Scientist: The target is a BFN domain-containing protein from Thermodesulfobacteriales, possibly just one domain of it. Its sequence is: MSVLSTRVLRDRGVLEVEDRGGNLALVWRGVDPLGRTDEPREFVIPAGFLDHLAGMLMDPTATDAAGRATLNEPELPFVVAVKWEGEHRIFEVRERGENSRPYFRVRLSPLEARRIARLCERCALAAHFVAVLSKIPEGGKR

The starting design is a 63-residue minibinder: MSELEKALKFIRKEIDEVKELIYFLIRKGSNDKDTIYIIKELIKILFKLFKIEPKLDEEIEKQ

Where does it sit?

Colleague: Its two helices lie along a helical stretch of the target, charged at one end (Arg114, Arg115, Arg118, Glu121, Arg122) and largely hydrophobic at the other (Leu125, Phe129, Val132, Ile136). All the structures and binding changes here are computational predictions, not observations.

Scientist: How does the binder fare with isoleucine 39 to leucine and glutamate 59 to leucine?

Colleague: It is predicted to bind more tightly, so both mutations carry forward. In the second helix, Leu39 rests against the target's Phe129 as isoleucine did, while position 59 has no lasting target contact either way. These contacts don't explain the gain.

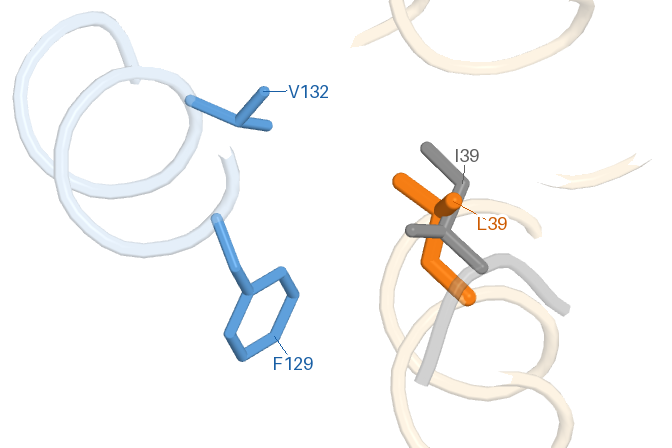
Isoleucine 39 to leucine, with the old side chain gray, the new one orange, and target residues Phe129 and Val132 blue. Dashes in these pictures mark polar contacts in a single prediction; a bond that most other predictions lack is treated as absent in the text.

Scientist: How do isoleucine 43 to threonine and phenylalanine 47 to glutamate affect the favourability of binding?

Colleague: Predicted favourability falls far below that of the best design so far. The original second-helix residues lie against the target's Leu125, Phe129 and Arg122, and the mutant can't be placed reliably. Losing hydrophobic surface probably hurts, though either mutation could be responsible.

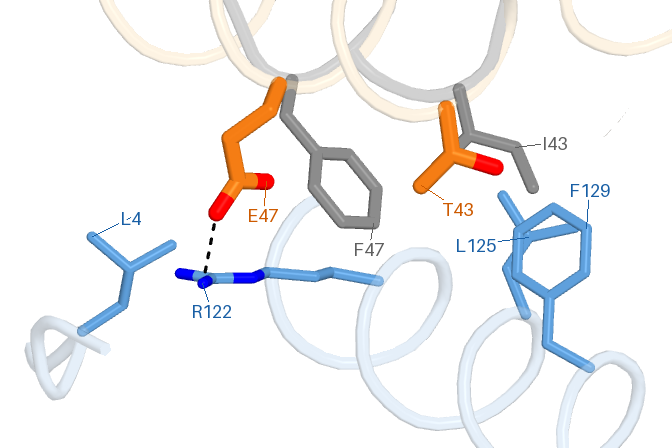
Isoleucine 43 to threonine and phenylalanine 47 to glutamate, with target Arg122, Leu125 and Phe129.

Scientist: True or false: tyrosine 23 to valine with glutamate 61 to glutamine costs binding.

Colleague: True, a large loss is predicted, and the binder's placement becomes uncertain. Tyr23, in the first helix, hydrogen-bonds to the target's Asp51 and leans on Leu125 and His128, while Glu61 only grazes target Leu111. Valine's lack of a ring and hydroxyl is the likelier cause.

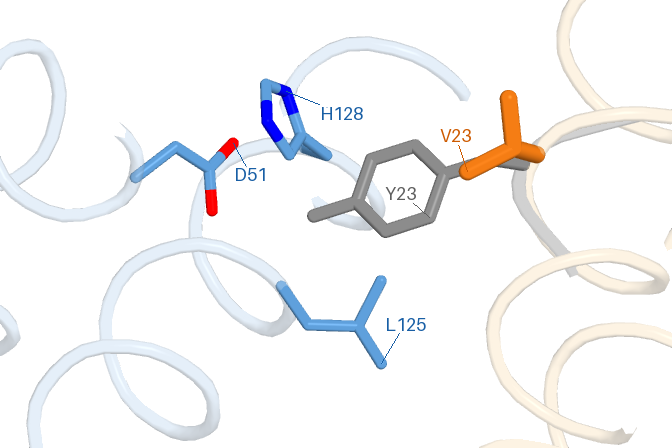
Tyrosine 23 to valine, overlaid on the earlier pose, with target Asp51, Leu125 and His128.

Scientist: Does isoleucine 15 to tyrosine with phenylalanine 47 to proline enhance binding?

Colleague: No, modelled binding drops sharply, leaving no dependable arrangement. Ile15, in the first helix, meets the target's Arg118, and Phe47 meets its Arg122. Proline may disrupt the second helix, but tyrosine could also crowd the interface.

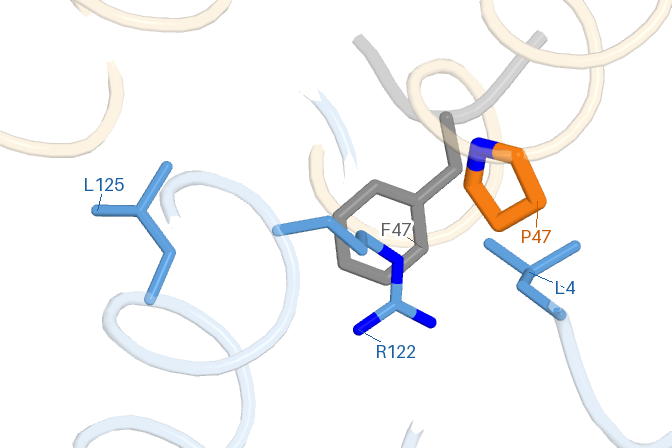
Phenylalanine 47 to proline, with target Leu4, Arg122 and Leu125.

Scientist: I only have budget for improvements. Does phenylalanine 50 to tyrosine with glutamate 61 to glutamine qualify?

Colleague: It doesn't; predicted binding goes down. Tyr50 keeps the second helix's contacts with target Arg118, Glu121 and Arg122 and adds a hydrogen bond to Glu121, while Gln61 still skims Leu111. Perhaps that bond doesn't repay stripping water from the hydroxyl, though neither mutation is isolated.

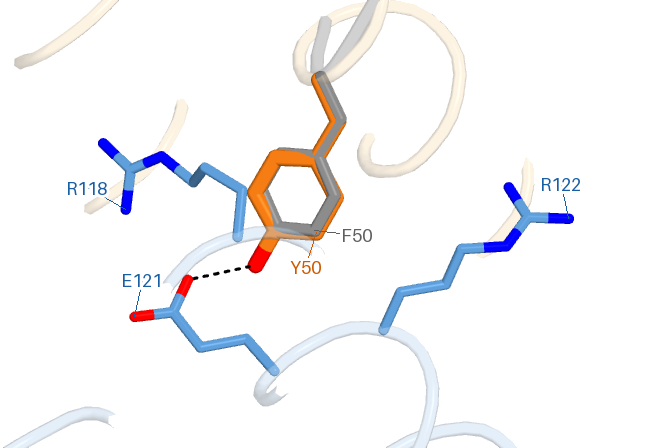
Phenylalanine 50 to tyrosine, with target Arg118, Glu121 and Arg122.

Scientist: Does tyrosine 23 to leucine weaken binding?

Colleague: Yes, greatly, in the prediction, and no clear binding mode remains. Hydrophobicity alone seems insufficient here: leucine offers neither a hydrogen bond to the target's Asp51 nor a flat ring against Leu125 and His128.

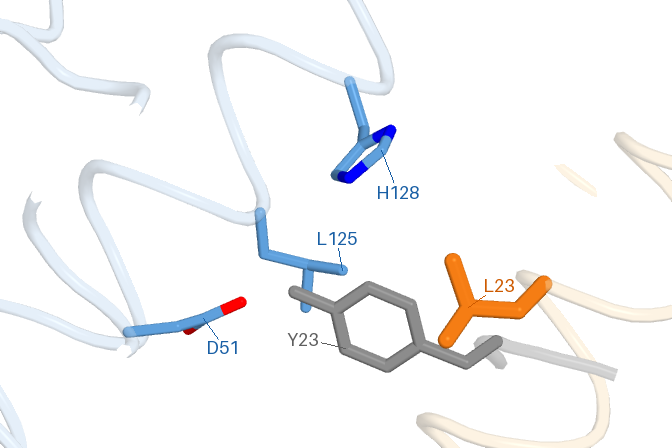
Tyrosine 23 to leucine, with target Asp51, Leu125 and His128.

Scientist: How does asparagine 31 to proline with proline 54 to arginine compare with the best design so far?

Colleague: It is predicted to bind more tightly, and both mutations stay. In the binder's loop, Asn31 only brushed the target, whereas Pro31 settles against Val132 and Lys135. In the second helix, Pro54 hardly reached target Arg115; Arg54 hydrogen-bonds to the backbone of target Ser2, despite sitting near Arg115's like charge. The binder's Glu53 and Asp57 also gain contacts with Arg114, while its Arg12, Ile22 and Ile43 lose some packing. Neither mutation can take sole credit.

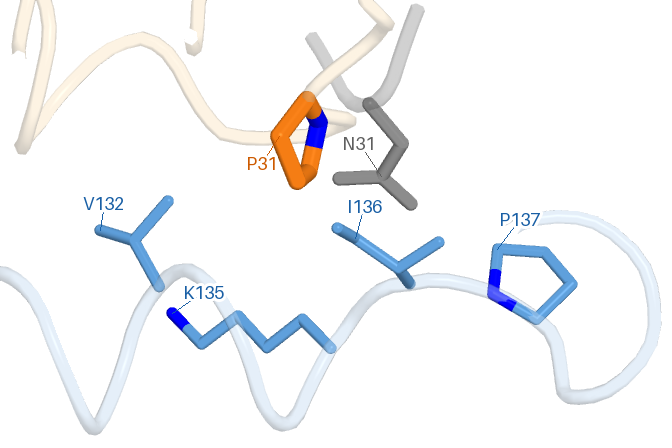
Asparagine 31 to proline, with target Val132, Lys135, Ile136 and Pro137.

Scientist: What happens to favourability with lysine 19 to aspartate and arginine 54 to glutamine?

Colleague: The computed favourability drops steeply, and the complex is uncertain. Lys19, in the first helix, forms a salt bridge with the target's Glu121, which aspartate would plausibly repel. Arg54's bond to target Ser2 may go too.

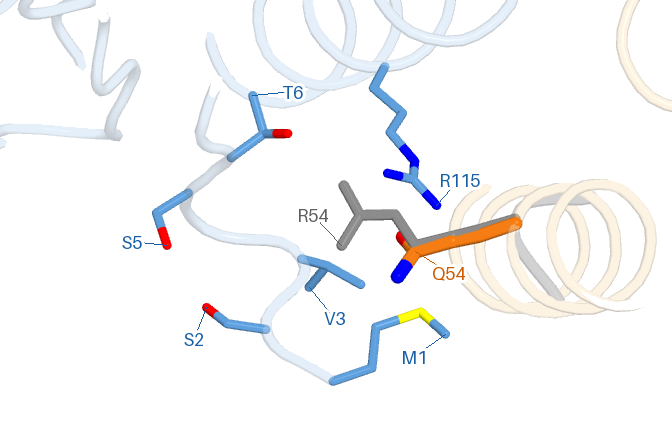
Arginine 54 to glutamine, overlaid on the earlier pose, with target Ser2 and Arg115.

Scientist: True or false: phenylalanine 50 to threonine with glutamate 58 to valine costs binding.

Colleague: True, the expected loss is large, with no trustworthy placement. The mutant gives up both the ring against target Arg118 and Glu121 and the second-helix carboxylate that pairs with Arg115. Either could matter.

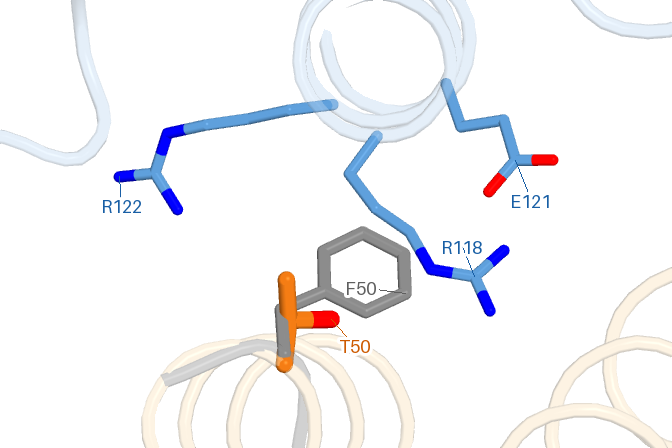
Phenylalanine 50 to threonine, overlaid on the earlier pose, with target Arg118, Glu121 and Arg122.

Scientist: Does leucine 46 to phenylalanine enhance binding?

Colleague: No, it greatly reduces predicted binding. Leu46, in the second helix, scarcely reaches the target's Leu125, while Phe46 presses on Leu125 and Arg122. The first helix gains contacts, but the binder's Ile36, Leu39 and Phe50 lose theirs with Phe129, Val132 and Glu121, respectively. The larger ring may lever the second helix away.

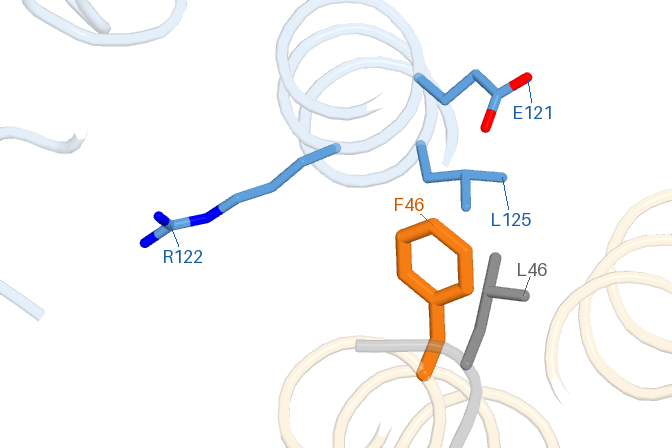
Leucine 46 to phenylalanine, with target Glu121, Arg122 and Leu125.

Scientist: Does isoleucine 36 to valine with glutamate 53 to lysine earn a place in my budget?

Colleague: It doesn't; modelled binding falls a long way, and the docking is unclear. Early in the second helix, Ile36 contacts target Phe129, Leu133 and Ile136. Further along, Glu53 forms salt bridges with Arg114 and Arg118. Reversing that charge is the likelier culprit.

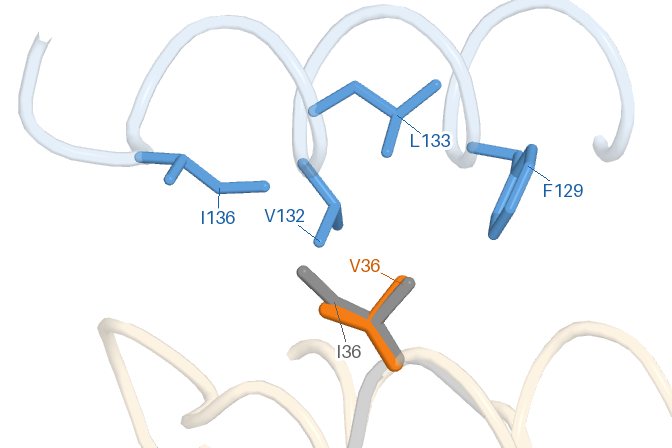
Isoleucine 36 to valine, overlaid on the earlier pose, with target Phe129, Leu133 and Ile136.

Scientist: Does arginine 54 to alanine with glutamate 58 to aspartate weaken binding?

Colleague: No, predicted binding looks about the same, so the best design so far stands. Asp58 keeps the salt bridge to target Arg115. Ala54 loses the bond to Ser2 but also the charge beside Arg115, suggesting arginine is dispensable here.

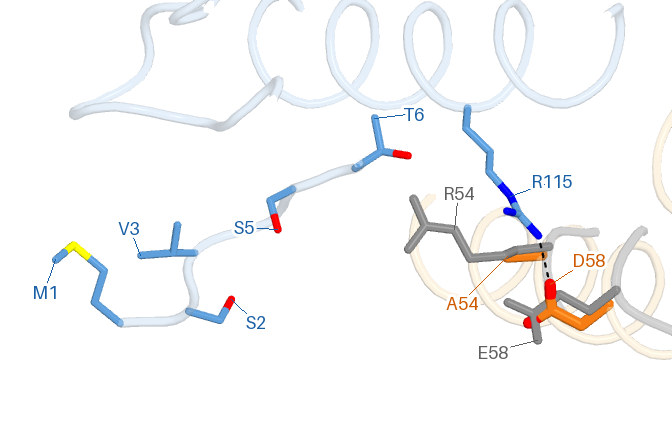
Arginine 54 to alanine and glutamate 58 to aspartate, with target Ser2 and Arg115.

Scientist: How does the mutant with leucine 8 to glutamate and glutamate 53 to arginine bind?

Colleague: Far more weakly, by prediction, and without a settled position. Leu8, in the first helix, only grazes target Arg114. Position 53 again turns positive beside Arg114 and Arg118, which suggests repulsion, although both reversals come with another mutation.

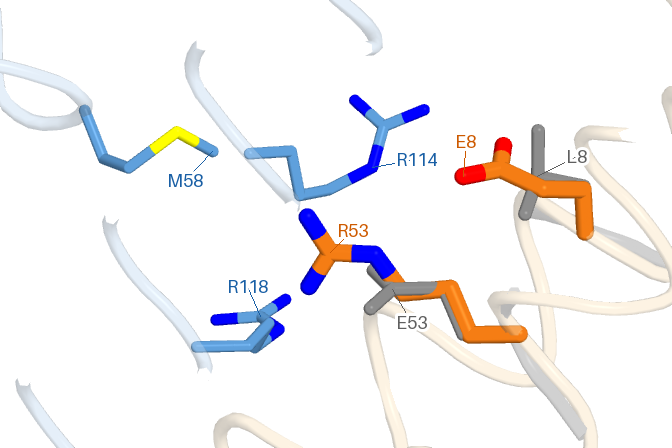
Leucine 8 to glutamate and glutamate 53 to arginine, overlaid on the earlier pose, with target Met58, Arg114 and Arg118.

Scientist: How does phenylalanine 50 to isoleucine affect favourability?

Colleague: It is predicted to fall sharply, with no convincing complex. Phenylalanine's flat ring probably fits along the side chains of target Arg118 and Glu121 in a way that branched isoleucine cannot.

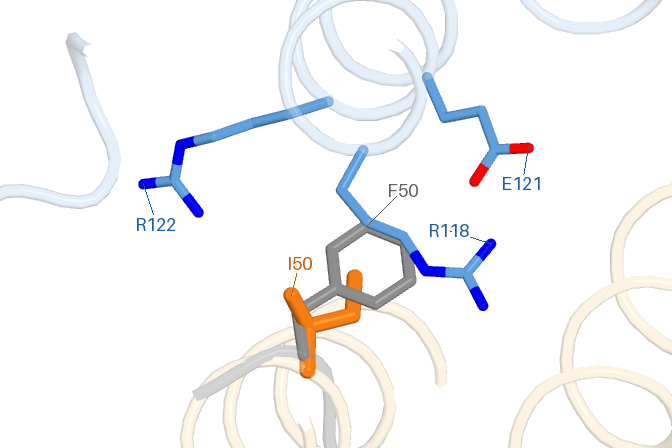
Phenylalanine 50 to isoleucine, overlaid on the earlier pose, with target Arg118, Glu121 and Arg122.

Scientist: True or false: isoleucine 36 to alanine costs binding.

Colleague: False; it gains predicted binding and is kept. Ala36 only brushes target Phe129, Leu133 and Ile136, where isoleucine sat firmly, but the binder's Pro31 now rests on Ile136. The smaller side chain may let the loop settle closer.

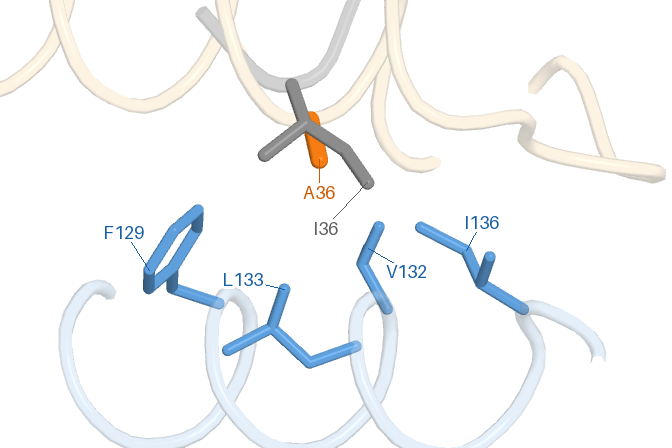
Isoleucine 36 to alanine, with target Phe129, Val132, Leu133 and Ile136.

Scientist: Does lysine 33 to arginine with isoleucine 43 to leucine enhance binding?

Colleague: No, computed binding is essentially unaltered, and neither is kept. Lys33, near the start of the second helix, skims target Ile136, whereas Arg33 lies against Lys141. Leu43 keeps the contact with Phe129 and adds Leu125. The extra contacts bring no evident benefit.

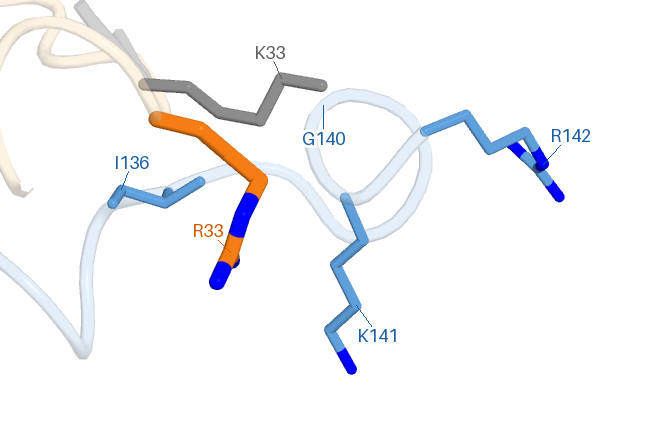
Lysine 33 to arginine, with target Ile136 and Lys141.

Scientist: Which design is best overall?

Colleague: The one combining asparagine 31 to proline, isoleucine 36 to alanine, isoleucine 39 to leucine, proline 54 to arginine and glutamate 59 to leucine. It is predicted to bind far better than the start, with a confidently modelled interface: MSELEKALKFIRKEIDEVKELIYFLIRKGSPDKDTAYILKELIKILFKLFKIERKLDELIEKQ

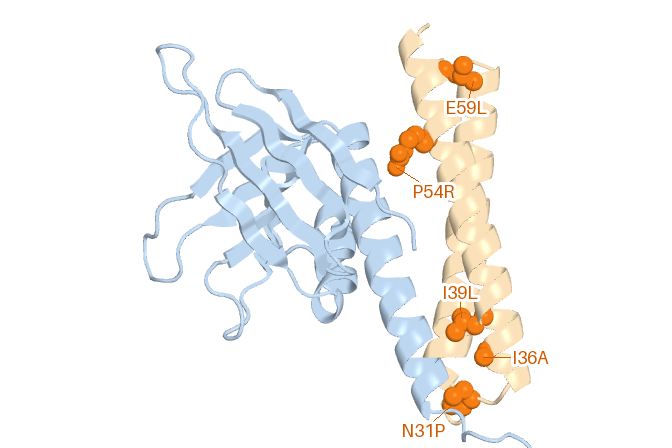
The final complex, with the target pale blue, the binder pale orange, and side chains that differ from the start as orange spheres.

Scientist: So what does this target want from a binder?

Colleague: The predictions favor two aromatic anchors on the binder: Tyr23 against target Asp51, Leu125 and His128, and Phe50 against Arg118, Glu121 and Arg122. Less directly, they support complementary charges, with the binder's Glu53 and Asp57 facing the arginines and its Lys19 facing Glu121, plus hydrophobic side chains at binder positions 39, 43 and 47. Near the target's Val132 and Ile136, they favor a small Ala36 alongside Pro31 in the loop.

They argue against aliphatic replacements for either anchor and a bulky ring at 46. From paired mutations, they also caution against positive charge at 53, negative charge at 19, polar residues at 43 and 47, and proline at 47.